The binder covers a surface of the bacterial Thoeris protein ThsB, a TIR-like domain-containing protein, formed mainly by two helices and their neighboring loops. Exposed tryptophans and a leucine lie there among polar and charged side chains. Nothing here is measured in a laboratory: both the structures and the effects of substitutions are computed.

Target sequence: MSDSRQNVFVSFDYDNDLQLKEGLIGQSRNDNSPFDVADFSMKEAAPQSKWRKEARGRIERCSVVIVMCGQHTDKASGVSAEITIARELDKPYFLLRGYRKRKCVKPKSAKSTDKMYNWTWNNLELLLAGHR

Starting antibody Fv: VH: EVQLQQSGAELVRPGASVKLSCTGSGFTDDVSLMHWVKQRPEQGLEWIGRIIPKYGDAKYDPKFQGKATMTADTSSNTAYLQLSSLTSEDTAVYYCARVDEDGKLYWGQGTTLTVSS VL: DIVMTQSQKFMSTSVGDRVSVTCKASQNIGYDIAWYQQKPGQSPKALIYSDDSRASGVPDRFTGSGSGTDFTLTISNVQSEDLAEYFCQQDYGSLWTFGAGTKLELK

In silico complex, binder last:
Amino acid sequence: MSDSRQNVFVSFDYDNDLQLKEGLIGQSRNDNSPFDVADFSMKEAAPQSKWRKEARGRIERCSVVIVMCGQHTDKASGVSAEITIARELDKPYFLLRGYRKRKCVKPKSAKSTDKMYNWTWNNLELLLAGHR
Amino acid sequence: EVQLQQSGAELVRPGASVKLSCTGSGFTDDVSLMHWVKQRPEQGLEWIGRIIPKYGDAKYDPKFQGKATMTADTSSNTAYLQLSSLTSEDTAVYYCARVDEDGKLYWGQGTTLTVSS
Amino acid sequence: DIVMTQSQKFMSTSVGDRVSVTCKASQNIGYDIAWYQQKPGQSPKALIYSDDSRASGVPDRFTGSGSGTDFTLTISNVQSEDLAEYFCQQDYGSLWTFGAGTKLELK
Repeated sequence: MSDSRQNVFVSFDYDNDLQLKEGLIGQSRNDNSPFDVADFSMKEAAPQSKWRKEARGRIERCSVVIVMCGQHTDKASGVSAEITIARELDKPYFLLRGYRKRKCVKPKSAKSTDKMYNWTWNNLELLLAGHR
Repeated sequence: EVQLQQSGAELVRPGASVKLSCTGSGFTDDVSLMHWVKQRPEQGLEWIGRIIPKYGDAKYDPKFQGKATMTADTSSNTAYLQLSSLTSEDTAVYYCARVDEDGKLYWGQGTTLTVSS
Repeated sequence: DIVMTQSQKFMSTSVGDRVSVTCKASQNIGYDIAWYQQKPGQSPKALIYSDDSRASGVPDRFTGSGSGTDFTLTISNVQSEDLAEYFCQQDYGSLWTFGAGTKLELK
């Protein structure tokens, strides 16, 4: 259908899981990748209205939010805020298990019906096409 | 039991077109990627492309762009591979393969296509 | 394209031995590799996916290992029915590529 790449926002636990964003960026640079990573993932900081306004603008300009789930994602308030913003904007999002051999947890703001998918190319292609 | 059943062998003339089919059964998920693979004795396994049947979203290896067309009918759980302007280079066994959400791979039995005058 | 290289076209072994089939990717593909067994006149049978996950019904003597660029399929306690060709396949990115295969022969 579309041969253009989607522009995605990557939500992740900055303090613990930066390598997950870096891995996803590496995949986006594949010649046949269905997506480009927006290079505006925000460092989590003390809550400020300016931070949230900037995050909202960045998420609004993307077609989808990819949430990279790690071992401490339930404690990453920035991730939970970004999911809340995505829902307010009616922006699709999906959750990926960041580690193959480590227990991964959902962000606190995730719904019980939000499935955490294995991080594979097949799942990325399905999820970007709208499968949930 | 999870199965992919492919259509029977085809003998066709150069210049013709053919449409091969791959029907799934026993799968519990309603969305998957379906891949098509060509195998010739001296060329090994070659990926043709994949389709997301629910959305009709197809992606092809550049070598097969214009040669192959993948379609699907979700009501019958069937994927199709159409090959056009057949030549002797298209003589091969063609496989369908499905990947589930866990990354498990399921292969059809293959369809032998012979292009001969 | 990501080239998958199986440097050994043939390998000889004996029943009960341990054999390792190797595969090298032309770039880092993480763990995105699968291994297949194919016998004459049959379709490829998936043995291993996602580097070390064994497919349903595959005996424990088949194990996969490696990451990045260097991958190995190990067959311990080789049986006569393991006479077959073995292929590696990458599924990194949206494009599949396959190794040329390694034929396992019994001495």

Heavy- and light-chain residues carry the prefixes H: and L:, and unprefixed residues belong to the target. Numbering is sequential along each chain. Each mutant is made from, and compared with, the best design so far, called the template.

At the start, H:Leu33 and H:Ile52 rest against Leu126, and L:Tyr92 against Trp121. Salt bridges join H:Arg50 and H:Lys59 to Glu125, H:Glu101 to Lys115, and L:Asp52 to Arg100 and Lys101.

## Mutant 1

The modeled complex suggests that H:V99L/L:Y92R greatly loosens binding. In the template, these CDR-H3 and CDR-L3 residues lie against Asn122 and Trp121, respectively. The mutant cannot be placed reliably, so its contacts are unknown. Trading an aromatic ring for a charge beside tryptophan may be costly, but neither substitution is tested alone. The template stays.

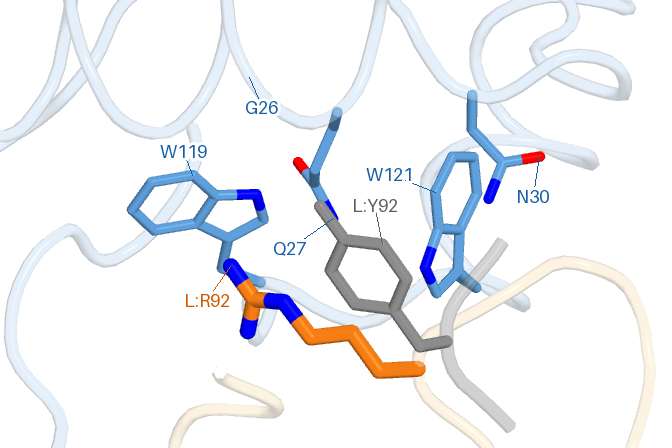
L:Y92R near Gln27, Trp119 and Trp121, with the old side chain gray, the new one orange and target residues blue. Each close-up shows one of several predicted models, with close polar atoms joined by dashes; a bond that most other predictions lack is treated as absent in the text.

## Mutant 2

With L:D91V, predicted binding suffers. This CDR-L3 aspartate only grazes Trp121, and the mutant's position on the target is uncertain, so the contacts do not explain the loss. Aspartate is retained.

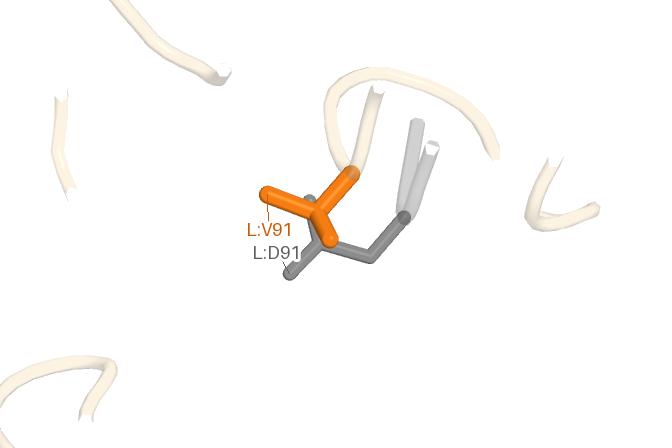
L:D91V, with no target residue close enough to draw.

## Mutant 3

Should the binder carry L:S94A, its affinity is expected to fall. The CDR-L3 serine lightly touches Asn32, Trp121 and Glu125, while the mutant yields no dependable complex. Alanine removes only a hydroxyl, which suggests that a polar group is useful here. The substitution is dropped.

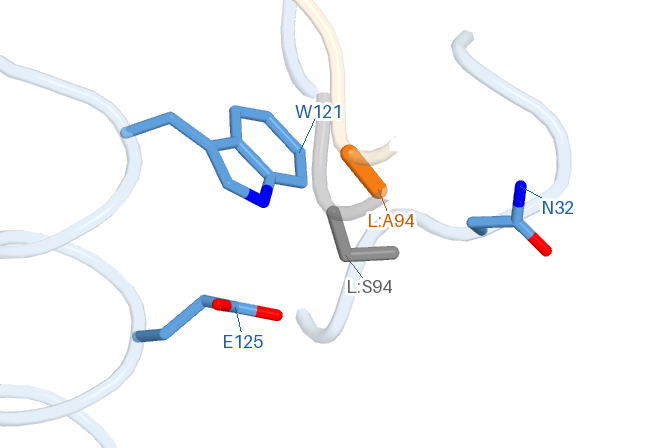
L:S94A beside Asn32, Trp121 and Glu125.

## Mutant 4

Where H:L33M/L:Y31D/L:D32N is introduced, predicted affinity is roughly preserved. Methionine in CDR-H1 keeps leucine's contacts with Asn122 and Leu126 and also reaches Glu125. In CDR-L1, L:Asp31 replaces tyrosine's packing against Arg100 with a salt bridge, and L:Asn32 brushes Trp119 where aspartate brushed Trp121. Further contacts appear, including a hydrogen bond from L:Ser53 to Arg100, but bring no net benefit. The template is unchanged.

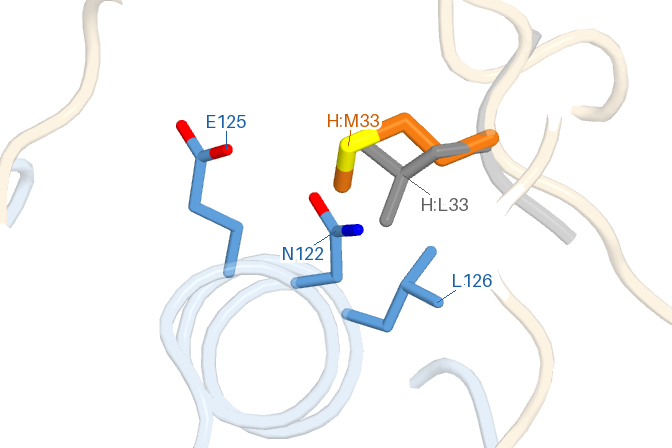
H:L33M beside Asn122, Glu125 and Leu126.

## Mutant 5

Modeling suggests that H:I52W/H:Y55M loosens binding severely. In CDR-H2, the isoleucine sits against Leu126 and the tyrosine just reaches His131. No reliable arrangement emerges for the mutant. Tryptophan may be too bulky for this spot, although the methionine could also contribute. Neither is kept.

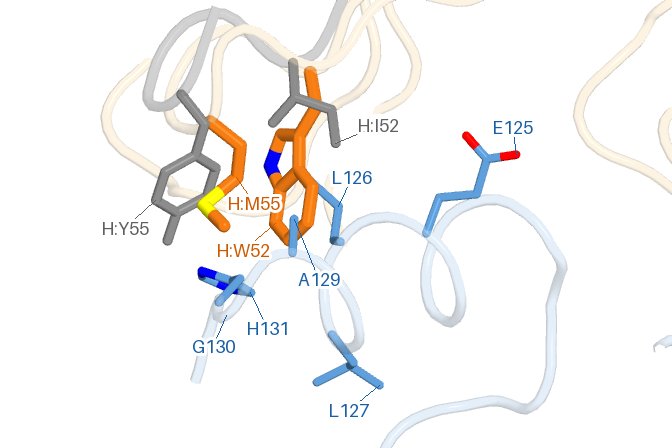
H:I52W/H:Y55M laid onto the template's pose, near Leu126, Ala129 and His131.

## Mutant 6

With L:G30M, predicted binding improves. The CDR-L1 glycine has no lasting contact with the target, whereas methionine reaches Gly23 and Trp119. A flexible nonpolar side chain probably suits this patch because the target's glycine leaves room beside the tryptophan ring. This mutant becomes the template.

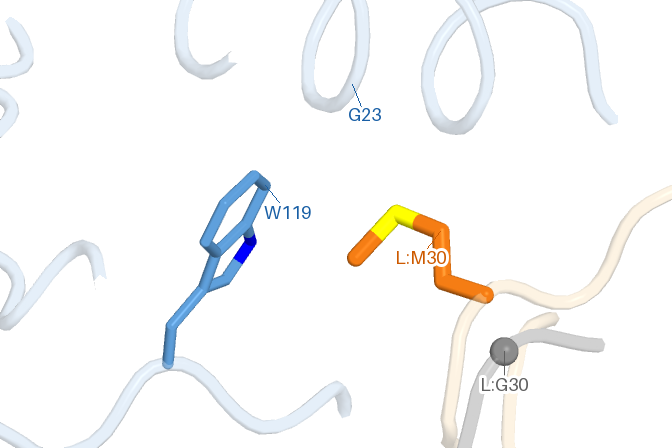
L:G30M beside Gly23 and Trp119.

## Mutant 7

Should the binder carry H:H35Y/H:V99Y/H:G103T, its affinity is expected to hold about steady. H:Tyr35 skims Asn122 as histidine did, H:Tyr99 gives up valine's packing on that residue, and H:Thr103 adds faint contacts with Arg100 and Thr120. Elsewhere, hydrogen bonds form to Asn32, Asn122 and His131, but H:Glu101 loses its bonds to Lys115, Asn123 and Arg132. Gains and losses plausibly cancel, and the template stays.

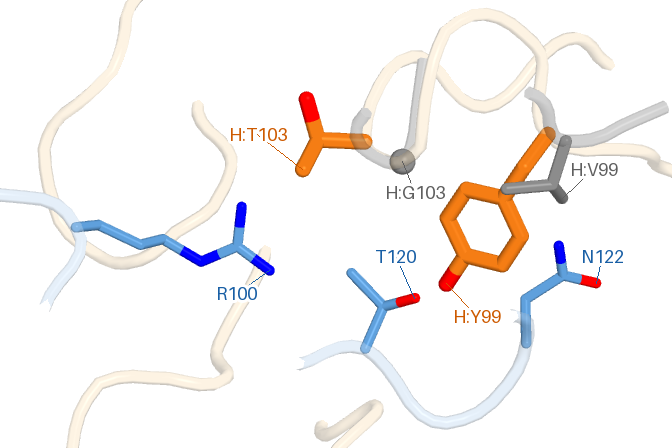
H:V99Y/H:G103T near Arg100, Thr120 and Asn122.

## Mutant 8

Where H:Y55L/L:Y31D/L:G93N is introduced, predicted affinity drops sharply. The template's tyrosines lie against His131 and Arg100, and the L:Gly93 backbone hydrogen-bonds to Trp121. The mutant's contacts cannot be established. Since L:Y31D is tolerated in mutant 4, crowding of CDR-L3 by asparagine is one possible cause, though it is not isolated. All three are set aside.

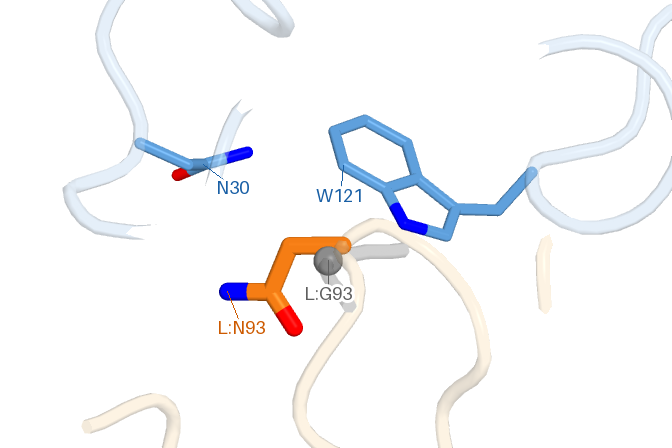
L:G93N beside Asn30 and Trp121.

## Mutant 9

The modeled complex suggests that H:Y55L/H:D102A/L:D32F tightens binding. Leucine preserves the packing on His131, while alanine in CDR-H3 gives up aspartate's hydrogen bond to Asn118. L:Asp32 had only grazed Gln27, but phenylalanine settles against Trp119 and Thr120, plausibly extending the nonpolar patch around L:Met30. Among other shifts, H:His35 gains a hydrogen bond to Asn122 and H:Glu101 loses its salt bridge to Arg132. All three substitutions enter the template, their separate shares unresolved by this comparison.

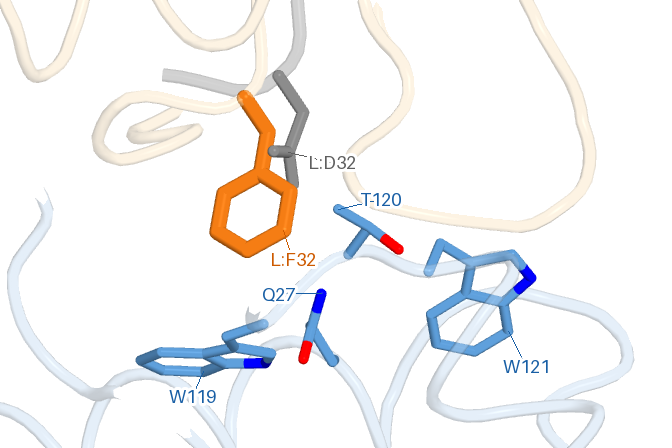
L:D32F near Gln27, Trp119, Thr120 and Trp121.

## Mutant 10

With H:S32I/L:Y92D, predicted binding suffers badly. The CDR-H1 serine hardly reaches Leu126. In this template, however, L:Tyr92 lies along Gly26 and Gln27 and hydrogen-bonds to the backbone of Gly23 and Gln27. The mutant has no trustworthy placement, but a short, charged aspartate seems unlikely to cover this helix as the ring does. The isoleucine may share the blame, and both are discarded.

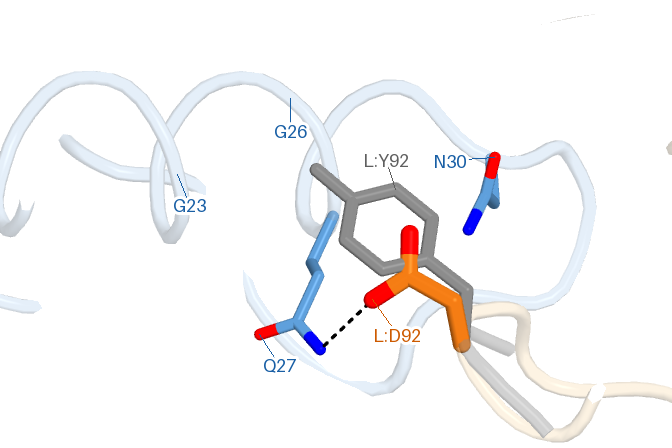
L:Y92D beside Gly23, Gly26, Gln27 and Asn30.

## Mutant 11

Should the binder carry L:F32D, its affinity is expected to fall steeply. Packing against Trp119 and Thr120 gives way to a glancing contact with Gln27. The heavy chain also loses the H:Val31 contact with Leu126 and the H:His35 bond to Asn122. This single reversion isolates the value of phenylalanine, which probably lies in burying nonpolar surface. The ring stays.

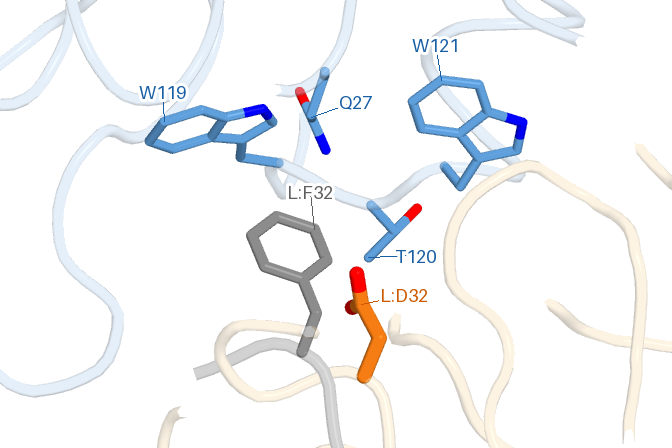
L:F32D near Gln27, Trp119, Thr120 and Trp121.

## Mutant 12

Where L:G93S/L:S94E is introduced, predicted affinity climbs. L:Ser93 rests against Asn30, which glycine scarcely reached, and L:Glu94 keeps serine's packing on Trp121 while adding a hydrogen bond to it. The glutamate approaches the like-charged Glu125, but a similar encounter between L:Asp1 and the target's Asp31 disappears. The gains apparently outweigh any repulsion, and the pair joins the template.

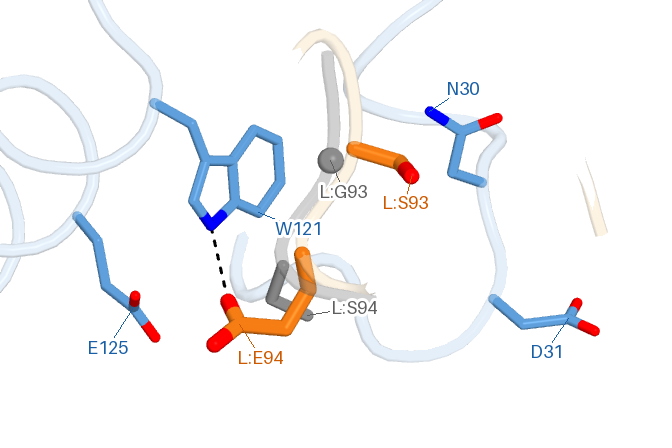
L:G93S/L:S94E near the target's Asn30, Asp31, Trp121 and Glu125.

## Mutant 13

Modeling suggests that H:A102D/L:F32D greatly loosens binding. In the template, the alanine's backbone hydrogen-bonds to Asn118, and phenylalanine covers Trp119 and Thr120. The mutant gives no credible complex. Losing the ring is enough for a large decline in mutant 11, so this result says little about H:Ala102. Both reversions are rejected.

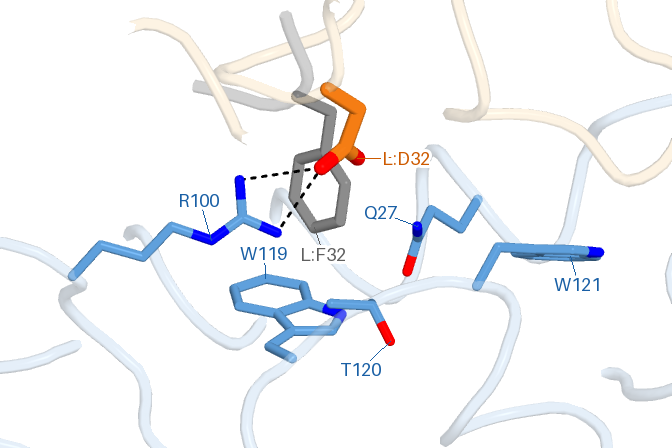
L:F32D near Gln27, Arg100, Trp119 and Thr120.

## Mutant 14

With H:D57S/L:D51A, predicted binding improves. Neither aspartate nor serine at the CDR-H2 position holds a target contact. In CDR-L2, a marginal contact with Lys101 becomes one with Arg100. Elsewhere, backbone hydrogen bonds form from H:Leu33 to Asn122 and from L:Tyr92 to Trp121, while some packing and the L:Asp52 salt bridge to Lys101 are lost. The local contacts do not explain the gain, which may reflect a small resettling of the interface. Both substitutions are carried forward.

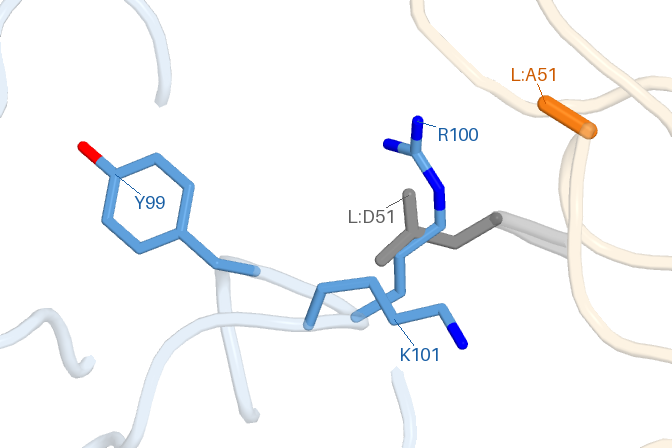
L:D51A near Tyr99, Arg100 and Lys101.

## Mutant 15

Should the binder carry L:Y31D/L:F32N/L:E94A, its affinity is expected to fall a long way. Aspartate forms a salt bridge with Arg100 but forfeits tyrosine's packing and its hydrogen bond to the Gly98 backbone. Asparagine leaves Trp119 and only skims Gln27. Alanine still touches Trp121 but no longer Glu125. Given mutant 11, the missing phenylalanine probably accounts for part of the loss. The template stays.

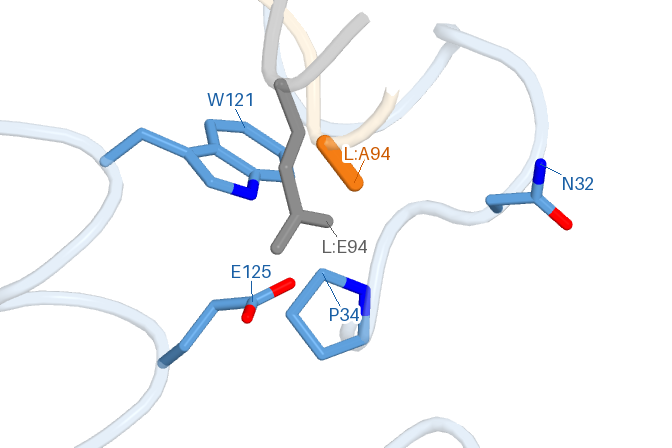
L:E94A near Asn32, Pro34, Trp121 and Glu125.

## Mutant 16

Where L:F32E/L:A51D/L:E94S is introduced, predicted affinity drops sharply. The replaced residues contact Trp119, the edge of Arg100, and Trp121 with Glu125, respectively, and their successors cannot be located with confidence. A charge again replaces the ring beside Trp119, a likely cost, though the two reversions may add to it. None is adopted.

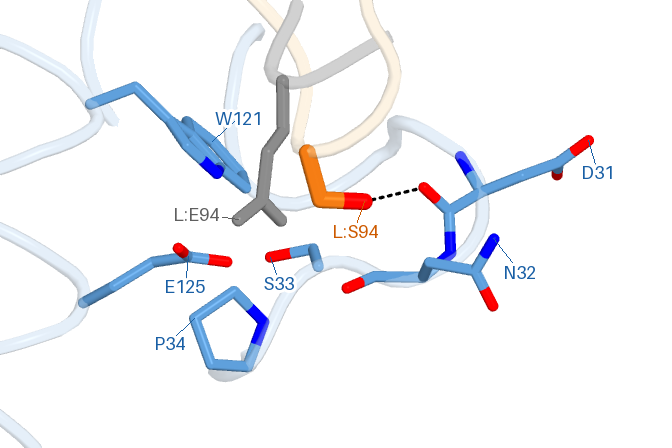
L:E94S near Asn32, Pro34, Trp121 and Glu125.

## What the target favors

The best design is mutant 14, predicted to bind far better than the starting Fv. It carries H:Y55L/H:D57S/H:D102A and L:G30M/L:D32F/L:D51A/L:G93S/L:S94E.

Final sequence: VH: EVQLQQSGAELVRPGASVKLSCTGSGFTDDVSLMHWVKQRPEQGLEWIGRIIPKLGSAKYDPKFQGKATMTADTSSNTAYLQLSSLTSEDTAVYYCARVDEAGKLYWGQGTTLTVSS VL: DIVMTQSQKFMSTSVGDRVSVTCKASQNIMYFIAWYQQKPGQSPKALIYSADSRASGVPDRFTGSGSGTDFTLTISNVQSEDLAEYFCQQDYSELWTFGAGTKLELK

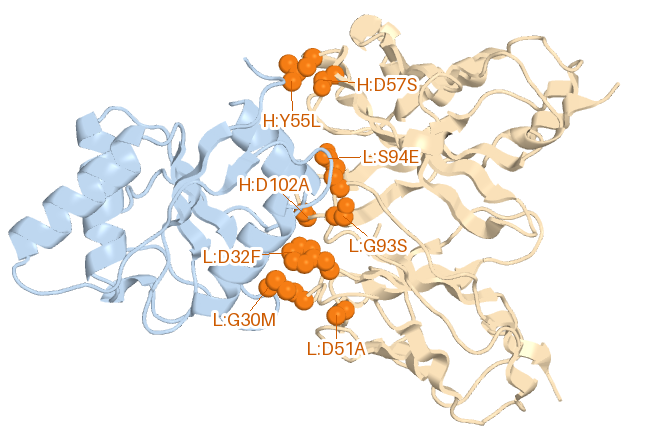
The final complex, with the target pale blue, the binder pale orange and side chains that differ from the start as orange spheres.

The predictions most clearly favor nonpolar cover for Trp119, supplied by L:Met30 and L:Phe32, each supported by a single substitution. They also appear to favor tyrosine at L:92 along the helix from Gly23 to Gln27. Next to it, a small serine at L:93 and glutamate at L:94 are favored as a pair against Asn30 and Trp121.

Around this center, the modeled interface places the aliphatic H:Val31 and H:Leu33 on Leu126, H:Leu55 on His131, and the L:Tyr31 ring on Gly98 and Arg100. Complementary charges complete it, with H:Arg50 and H:Lys59 at Glu125, H:Glu101 at Lys115, and L:Asp52 at Arg100, although these four are never varied.

The predictions disfavor acidic or small polar replacements for L:Phe32, valine at L:91 and alanine at L:94. Charged residues at L:92, asparagine at L:93 and tryptophan at H:52 are also suspect, but appear only alongside other substitutions. Extra salt bridges or hydrogen bonds do not guarantee better predicted binding, particularly when existing packing is given up to make them.